Mutational analysis of a minibinder against a bacterial glycosyltransferase

The target is a bacterial glycosyltransferase with the sequence: MTVNVAAKPVRILVFAKAPRPGFAKTRLIPALGTVGAAALARRMLDDTVADALAAAVGPVELVATPHVGTLAWRDIALPTGIAVTDQGEGDLGQRMARAVRRTAERGEAALLIGTDCVELGPAVLRAAAATLCTHDAVIHPSTDGGYVLLGLSRFHPRLFSGIAWSTETVAAVTVARLREIGWSLHVGNAMHDIDVPGDLRHLPVRLPERDGPPRQ

The starting design is a 67-residue minibinder: MREDIRRELRRFGEDLRRHGDEIEISEEEFRNFLRVLMRYLGYSEEDFERVDVDALYDEVERIRNER

A model of the two together, with the target as the first chain:
Amino acid sequence: MTVNVAAKPVRILVFAKAPRPGFAKTRLIPALGTVGAAALARRMLDDTVADALAAAVGPVELVATPHVGTLAWRDIALPTGIAVTDQGEGDLGQRMARAVRRTAERGEAALLIGTDCVELGPAVLRAAAATLCTHDAVIHPSTDGGYVLLGLSRFHPRLFSGIAWSTETVAAVTVARLREIGWSLHVGNAMHDIDVPGDLRHLPVRLPERDGPPRQ
Amino acid sequence: MREDIRRELRRFGEDLRRHGDEIEISEEEFRNFLRVLMRYLGYSEEDFERVDVDALYDEVERIRNER
Repeated sequence: MTVNVAAKPVRILVFAKAPRPGFAKTRLIPALGTVGAAALARRMLDDTVADALAAAVGPVELVATPHVGTLAWRDIALPTGIAVTDQGEGDLGQRMARAVRRTAERGEAALLIGTDCVELGPAVLRAAAATLCTHDAVIHPSTDGGYVLLGLSRFHPRLFSGIAWSTETVAAVTVARLREIGWSLHVGNAMHDIDVPGDLRHLPVRLPERDGPPRQ
Repeated sequence: MREDIRRELRRFGEDLRRHGDEIEISEEEFRNFLRVLMRYLGYSEEDFERVDVDALYDEVERIRNER
């Protein structure tokens, strides 16, 4: 009989597209140009991974698309000490389900995040991870009707199948599915994705643990 | 100029170099990008208004043209 770990680690699953010109954040190209949009995407990817590592709640896994061996990822430096996996084929639900199922099979809880929400700093990630000690799930909705964070202590396919991922209903449907399967849920504050030019107004002041703004 | 802005502009110029002459950036696109970058890094609009955008654009072009 193996000895069980007293506390379940929380794996942060960072879903990301390669931050290349013309590939990531393409809806910002009219405002920033192709290189500018990619530069912002690269910085947000770097900061998301750094914040996930700084949260120190468990392993950090970059779940990348396309596969990291492709030219899209060439010359993109990633920190050591993270796992890097491929999102694989299918719609977003299939990709997320695959990553969460794999995480649950390791005996770990999962925090699913993208790279588009600057408000998911280390303290928010630590609070979400702590919530999974007392709840089956935690969610931070996005203001556009999706979510920026979904934390799960277990895997259930109902949370990922048959969802219209490009709609404003995603968070509401996910909450209804959690209720249906009888899982306890904490709903955190809604937050903003940075996706279209109008969203740029939501870029926050950087947290103290990083280089801050210059003195005035 | 702050070191964080300088670091990001060096990366930006190096990305332009990797694409050779295939991608051009207008002065307007650069100004917009710089404003957004500075906001992302926590600078105010007042801070942005004090920046010599033309000098930074020239620096990016210099980096673009490095061997």

The site centers on a helical stretch of the target from A31 to D47, which runs from mostly small or nonpolar residues to the charged R42, R43, D46 and D47. It is flanked by the P19–P21 loop and the segment around L200–R206. The binder meets this surface mainly through its first two helices. All effects on binding are predictions from scoring modelled interfaces, and neither structures nor outcomes are measured. Each candidate is made from the running best, initially the starting design, and compared with it.

1. R2K/R7T/F12W ranks lower than the starting design. In binder helix 1, T7 loses the salt bridge that R7 makes with target D211, while W12 keeps the contact with target V35 and adds A39. Binder K2 gives up a marginal contact with target P214, and binder Y40 leaves target V118. These losses may outweigh the broader reach of tryptophan.

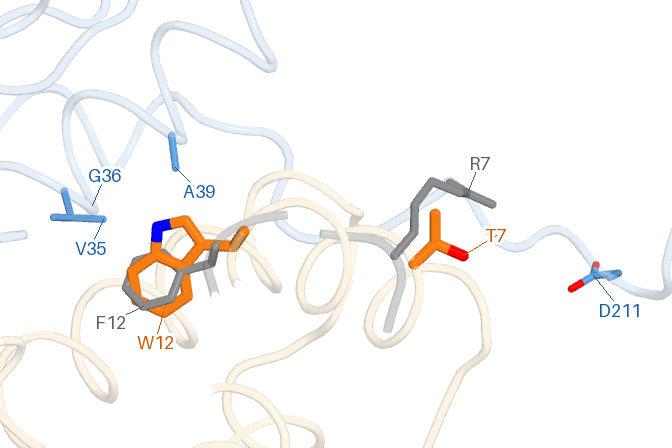
F12W and R7T near target V35, G36, A39 and D211, with old side chains gray, new ones orange and target residues blue. Only one of the repeated predictions is pictured each time, with dashes for its possible hydrogen bonds; the text counts only contacts that most of the models share.

2. The calculation disfavors R11D/L16I/D47N. Binder R11 lies against target R42, despite their like charges, and pairs with target D46; the shorter D11 does neither and may be repelled by D46. Binder I16 still meets target V35, and binder position 47, in helix 3, stays off the interface. The pose shifts, separating binder Y40 from target L40 and V118.

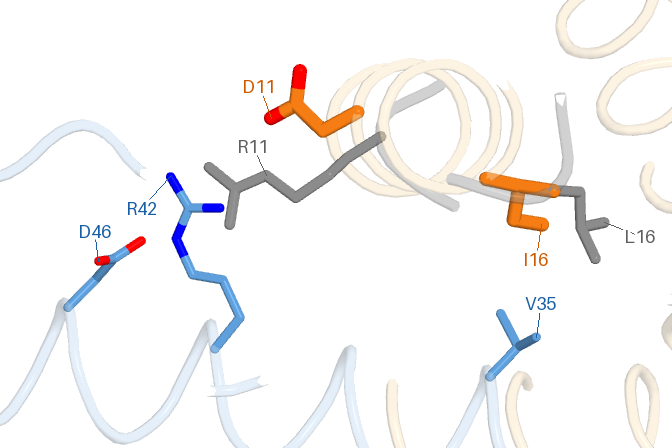
R11D and L16I beside target V35, R42 and D46.

3. N32F/G42V ranks far lower. No reliable pose emerges, so only the old contacts can be interpreted. Phenylalanine cannot reproduce a side-chain hydrogen bond from binder N32, in helix 2, to the backbone of target A31. Valine may also strain the binder loop where G42 grazes target V205 and R206.

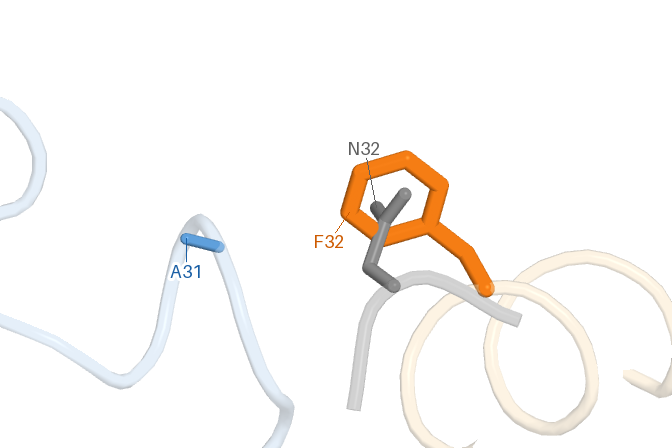
N32F laid onto the earlier design's pose, next to target A31.

4. With R2I/L41V, the ranking is essentially unchanged, and the mutations are not kept. Binder I2 loses a faint contact with target P214, while V41 in helix 2 brushes target R43, as leucine does, and also R206. Elsewhere, a new salt bridge from binder D4 to target R43 may offset the lost packing of binder Y40 against target L40.

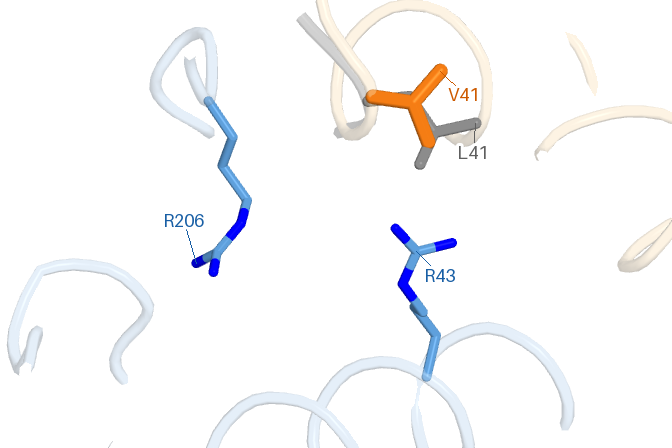
L41V with target R43 and R206.

5. F12V/N32W/Y40I is strongly disfavored. In the running best, Y40 of binder helix 2 sits among target L40, R43, M44, V118 and L203 and hydrogen-bonds to target D47. Isoleucine has neither its reach nor its hydroxyl. The candidate cannot be placed confidently, but the changes at binder F12 and N32, which face target V35 and A31, could share responsibility.

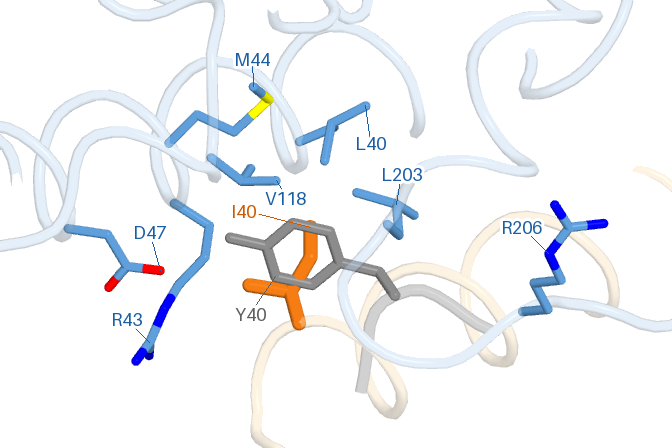
Y40I among target L40, R43, M44, D47, V118 and L203.

6. E8Q/F12S/Y40L also ranks far lower, and its pose is uncertain. Glutamine removes the charge with which binder E8 pairs with target R43, and serine removes the ring that covers target V35. Leucine keeps binder position 40 nonpolar but cannot hydrogen-bond to target D47. Any of these losses could contribute.

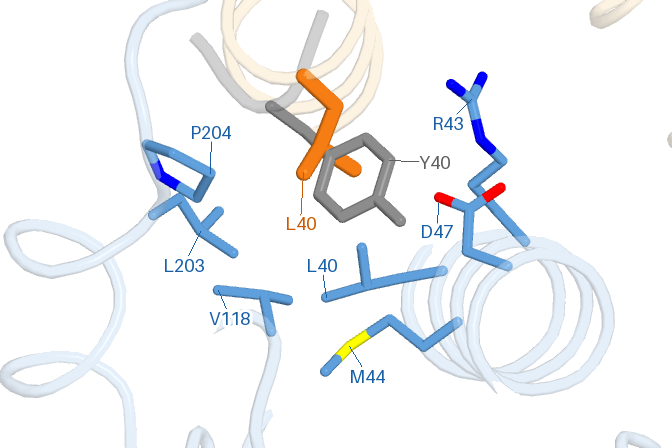
Y40L with target L40, R43, M44, D47, V118 and L203.

7. The calculation strongly disfavors R39W/Y40W and yields no dependable pose. Binder R39 ordinarily rests against target R201 and L203 and hydrogen-bonds to the backbone of the former. Adjacent tryptophans may be too bulky here, and an indole ring cannot place a donor where the tyrosine hydroxyl meets target D47.

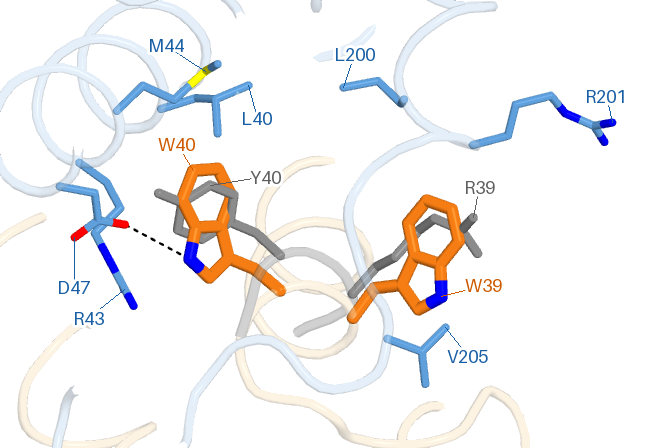
Y40W and R39W near target L40, R43, M44, D47, L200 and R201.

8. R11Y/D15L/F33L ranks lower. Binder L15 packs against target P21, V35 and A38, where aspartate only skims V35. Binder Y11 contacts target A39 and hydrogen-bonds to R42, but forfeits the salt bridge with D46. In helix 2, binder L33 keeps target G36 but loses A39, and binder V36 loses target L32. The added nonpolar contact apparently fails to compensate.

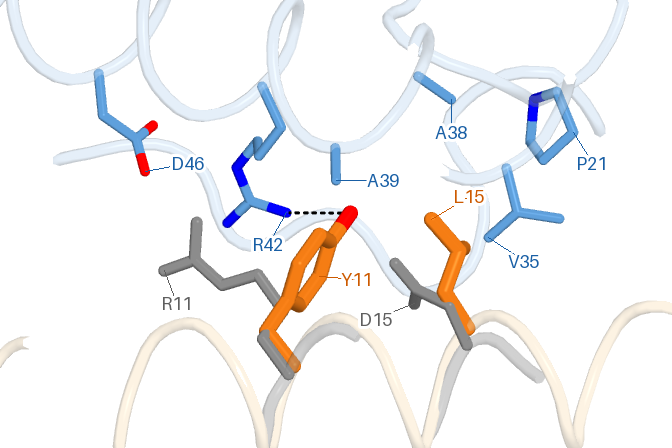
R11Y and D15L facing target P21, V35, A38, A39, R42 and D46.

9. V36W/Y40V/D47T falls far below the running best, with no trustworthy pose. Binder V36 fits against target L32 and L200, where tryptophan may lack room, while valine at binder position 40 would leave much of the tyrosine's pocket empty. Binder D47 has no stable target contact to lose.

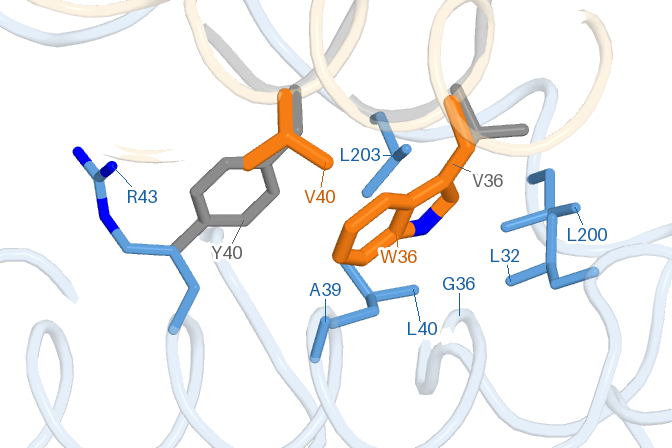
Y40V and V36W laid onto the earlier design's pose, with target L32, L40, R43, L200 and L203.

10. F33Y/D47E ranks higher and becomes the running best. Binder Y33 lies over target G36 and A39 just as phenylalanine does, and these small residues plausibly leave room for a flat ring. Binder E47, like the aspartate it replaces, makes no lasting contact. The contacts therefore do not explain the gain.

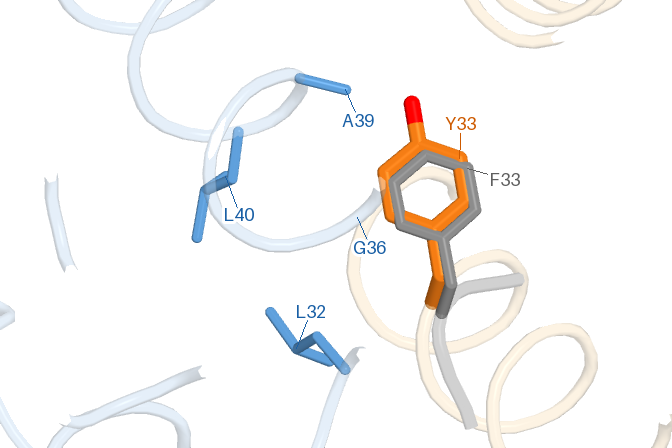
F33Y against target L32, G36, A39 and L40.

11. D4E/H19Y is neither favored nor disfavored, so the running best stands. In helix 1, the longer binder E4 reaches a salt bridge with target R43, and binder Y19 preserves the histidine's packing against target P21. Binder R18 also meets target D75. These additional contacts bring no clear predicted benefit.

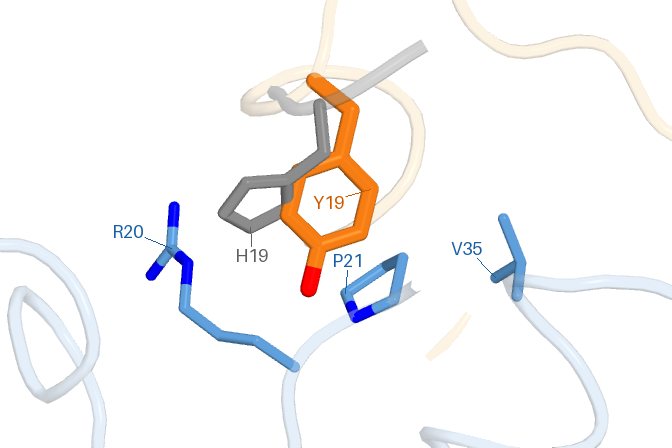
H19Y beside target R20, P21 and V35.

12. Y33T/Y43R is disfavored. Binder T33 hydrogen-bonds to the backbone of target L32 and retains G36, but no longer covers A39. Binder R43, in a loop, loses the tyrosine's slight contact with target R206. Leucine at binder position 33 also loses target A39 in candidate 8, suggesting that a ring spans this patch better, although neither substitution is tested alone.

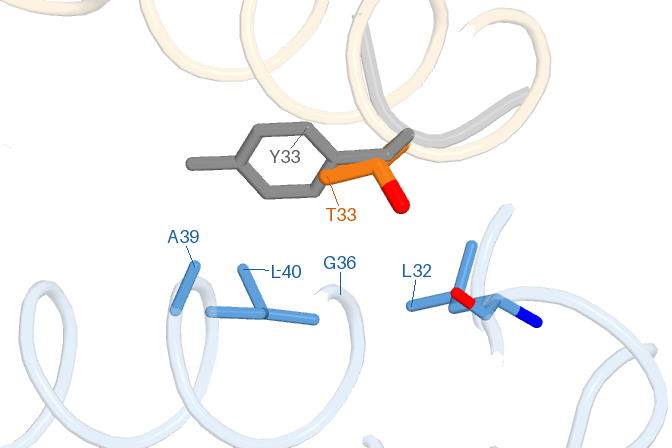
Y33T with target L32, G36, A39 and L40.

13. The calculation favors D4E/H19Y/I23E, and all three mutations are carried forward. Binder loop residue E23 exchanges the isoleucine's contact with target V35 for packing against P21 and a hydrogen bond to T34. Binder Y19 now covers target P21 and V35, whereas binder E4 only grazes target P214. Binder D15 gains a salt bridge with target R42, although binder R18 brings a like charge nearby. Candidate 11 differs only by lacking I23E, so this mutation makes the difference in this background, perhaps by anchoring the loop.

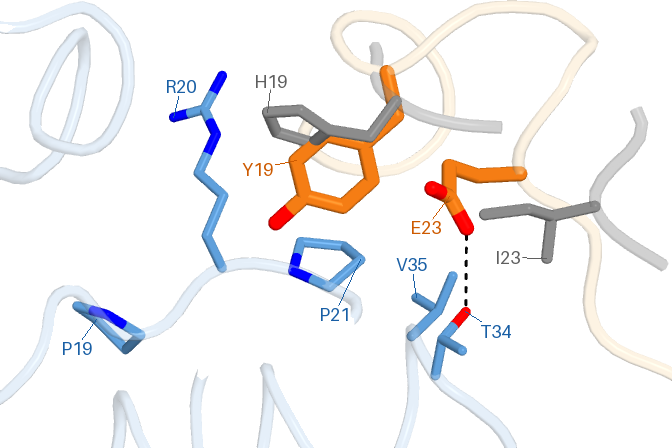
H19Y and I23E near target P19, R20, P21, T34 and V35.

14. R11D/I25M ranks far lower. Binder D11 again abandons target R42 and D46, and loop residue M25 loses the isoleucine's marginal contacts with target L32 and G36. The salt bridge from binder D15 to target R42 also disappears, as does the packing of binder Y19 against target V35. Together with candidate 2, this suggests that R11 helps position helix 1.

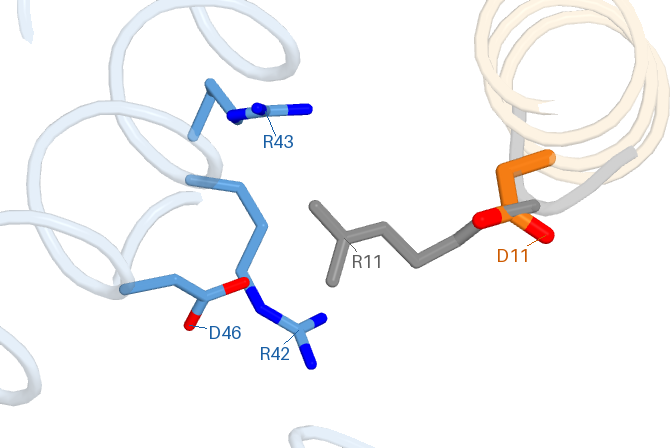
R11D opposite target R42, R43 and D46.

15. D15K/Y40Q/G42K is heavily disfavored, and its placement is unreliable. Lysine at binder position 15 reverses the charge facing target R42, and glutamine removes the ring that packs against target M44, V118 and L203. In the running best, binder G42 forms a backbone-to-backbone hydrogen bond with target R206, which may require a conformation best suited to glycine.

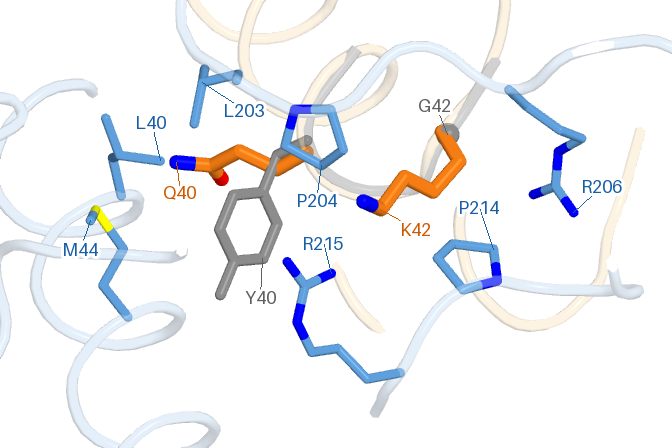
Y40Q and G42K laid onto the earlier design's pose, with target L40, M44, L203, P204 and R206.

16. R11Y/N32L ranks far below the running best. Binder Y11 holds none of the arginine's contacts with target R42 and D46. Binder L32 merely brushes target A31 and L32, without the asparagine's hydrogen bond. Binder E23 also loses its bond to target T34, and binder E29 leaves target L32 and G33, suggesting that the replaced residues support a wider set of contacts.

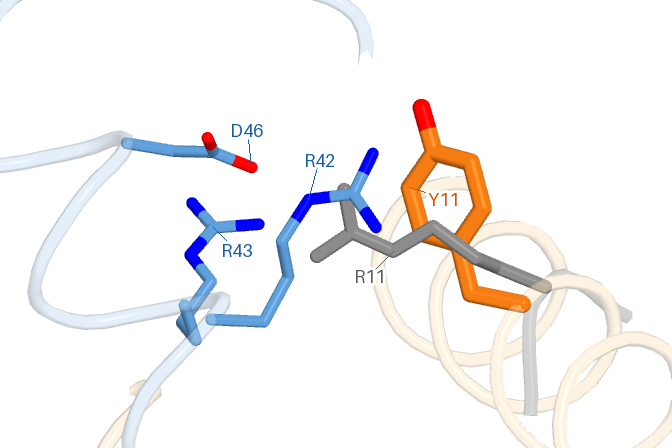
R11Y with target R42, R43 and D46.

17. The calculation strongly disfavors R11D/R39Q/G42Y. The mutations alter the binder residues that pair with target D46 and hydrogen-bond to the backbone of target R201 and R206. Disturbing these polar anchors together could account for the result, but no pose is certain enough to show what replaces them.

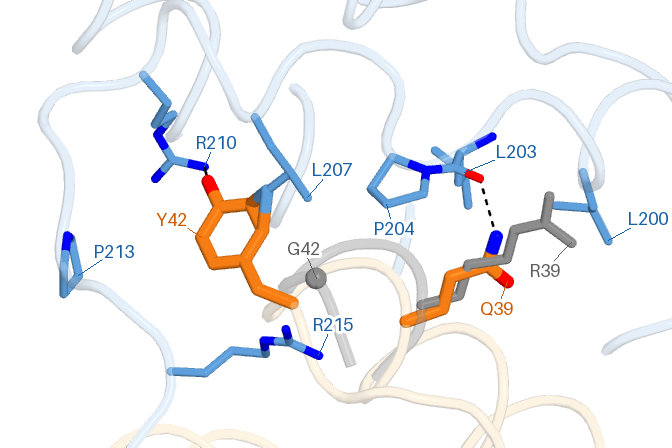
R39Q and G42Y near target L200, L203, P204, L207 and R210.

18. Y43S/L56A ranks higher and is retained. Binder S43 gives up the tyrosine's faint contact with target R206, and binder position 56, in helix 4, has no persistent contact before or after. The contacts offer no explanation, and the effects of the two mutations cannot be separated.

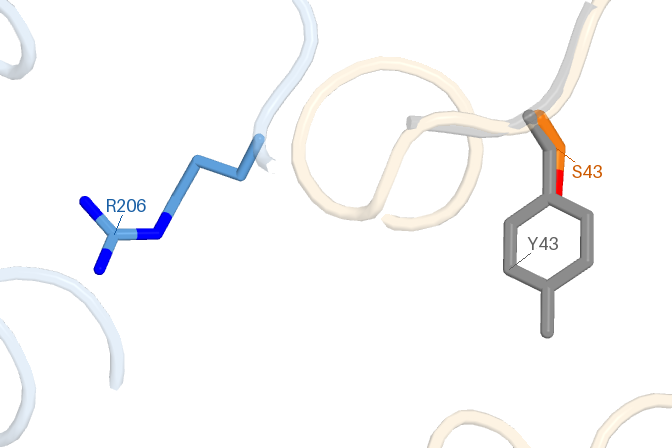
Y43S beside target R206.

The overall best is candidate 18, which carries D4E/H19Y/I23E/F33Y/Y43S/D47E/L56A and ranks far higher than the starting design, with a confidently predicted interface. Its sequence is: MREEIRRELRRFGEDLRRYGDEEEISEEEFRNYLRVLMRYLGSSEEEFERVDVDAAYDEVERIRNER

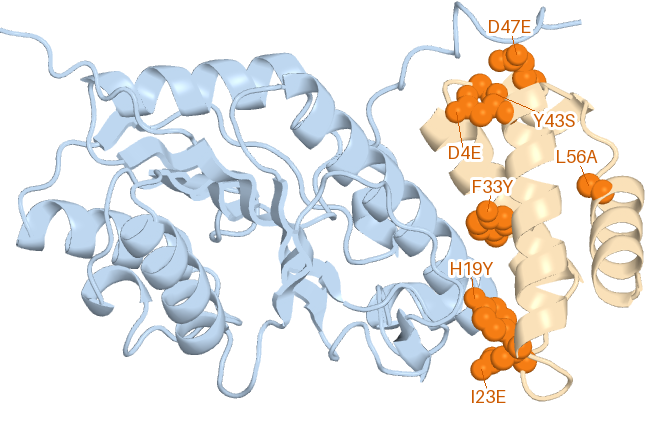
The final complex, with the target pale blue, the binder pale orange and side chains that differ from the start as orange spheres.

On binder helix 2, the predictions favor Y40, whose ring lies among target R43, M44, V118 and L203 and whose hydroxyl reaches target D47. They also favor an aromatic ring at binder position 33 over target G36 and A39, a compact V36 against target L40 and L200, and N32 and R39 as hydrogen-bond donors to the target backbone. The following binder loop fares best with G42, and the best design has small residues at positions 43 and 56.

On binder helix 1, the favored arrangement matches charges, with R11 opposite target D46, E4 and E8 opposite target R43, and D15 opposite target R42. Binder F12, L16 and Y19 supply nonpolar surface around target V35, and binder E23 in the adjoining loop hydrogen-bonds to target T34.

The predictions argue against aspartate or tyrosine at binder position 11, hydrophobic replacements for N32, and loss of the ring at position 33. Every candidate that replaces binder R39, Y40 or G42 lacks a reliable pose. Because the mutations occur in combination, these preferences remain inferences, best supported where they recur across candidates, as at R11 and Y40, or where a comparison isolates them, as for I23E.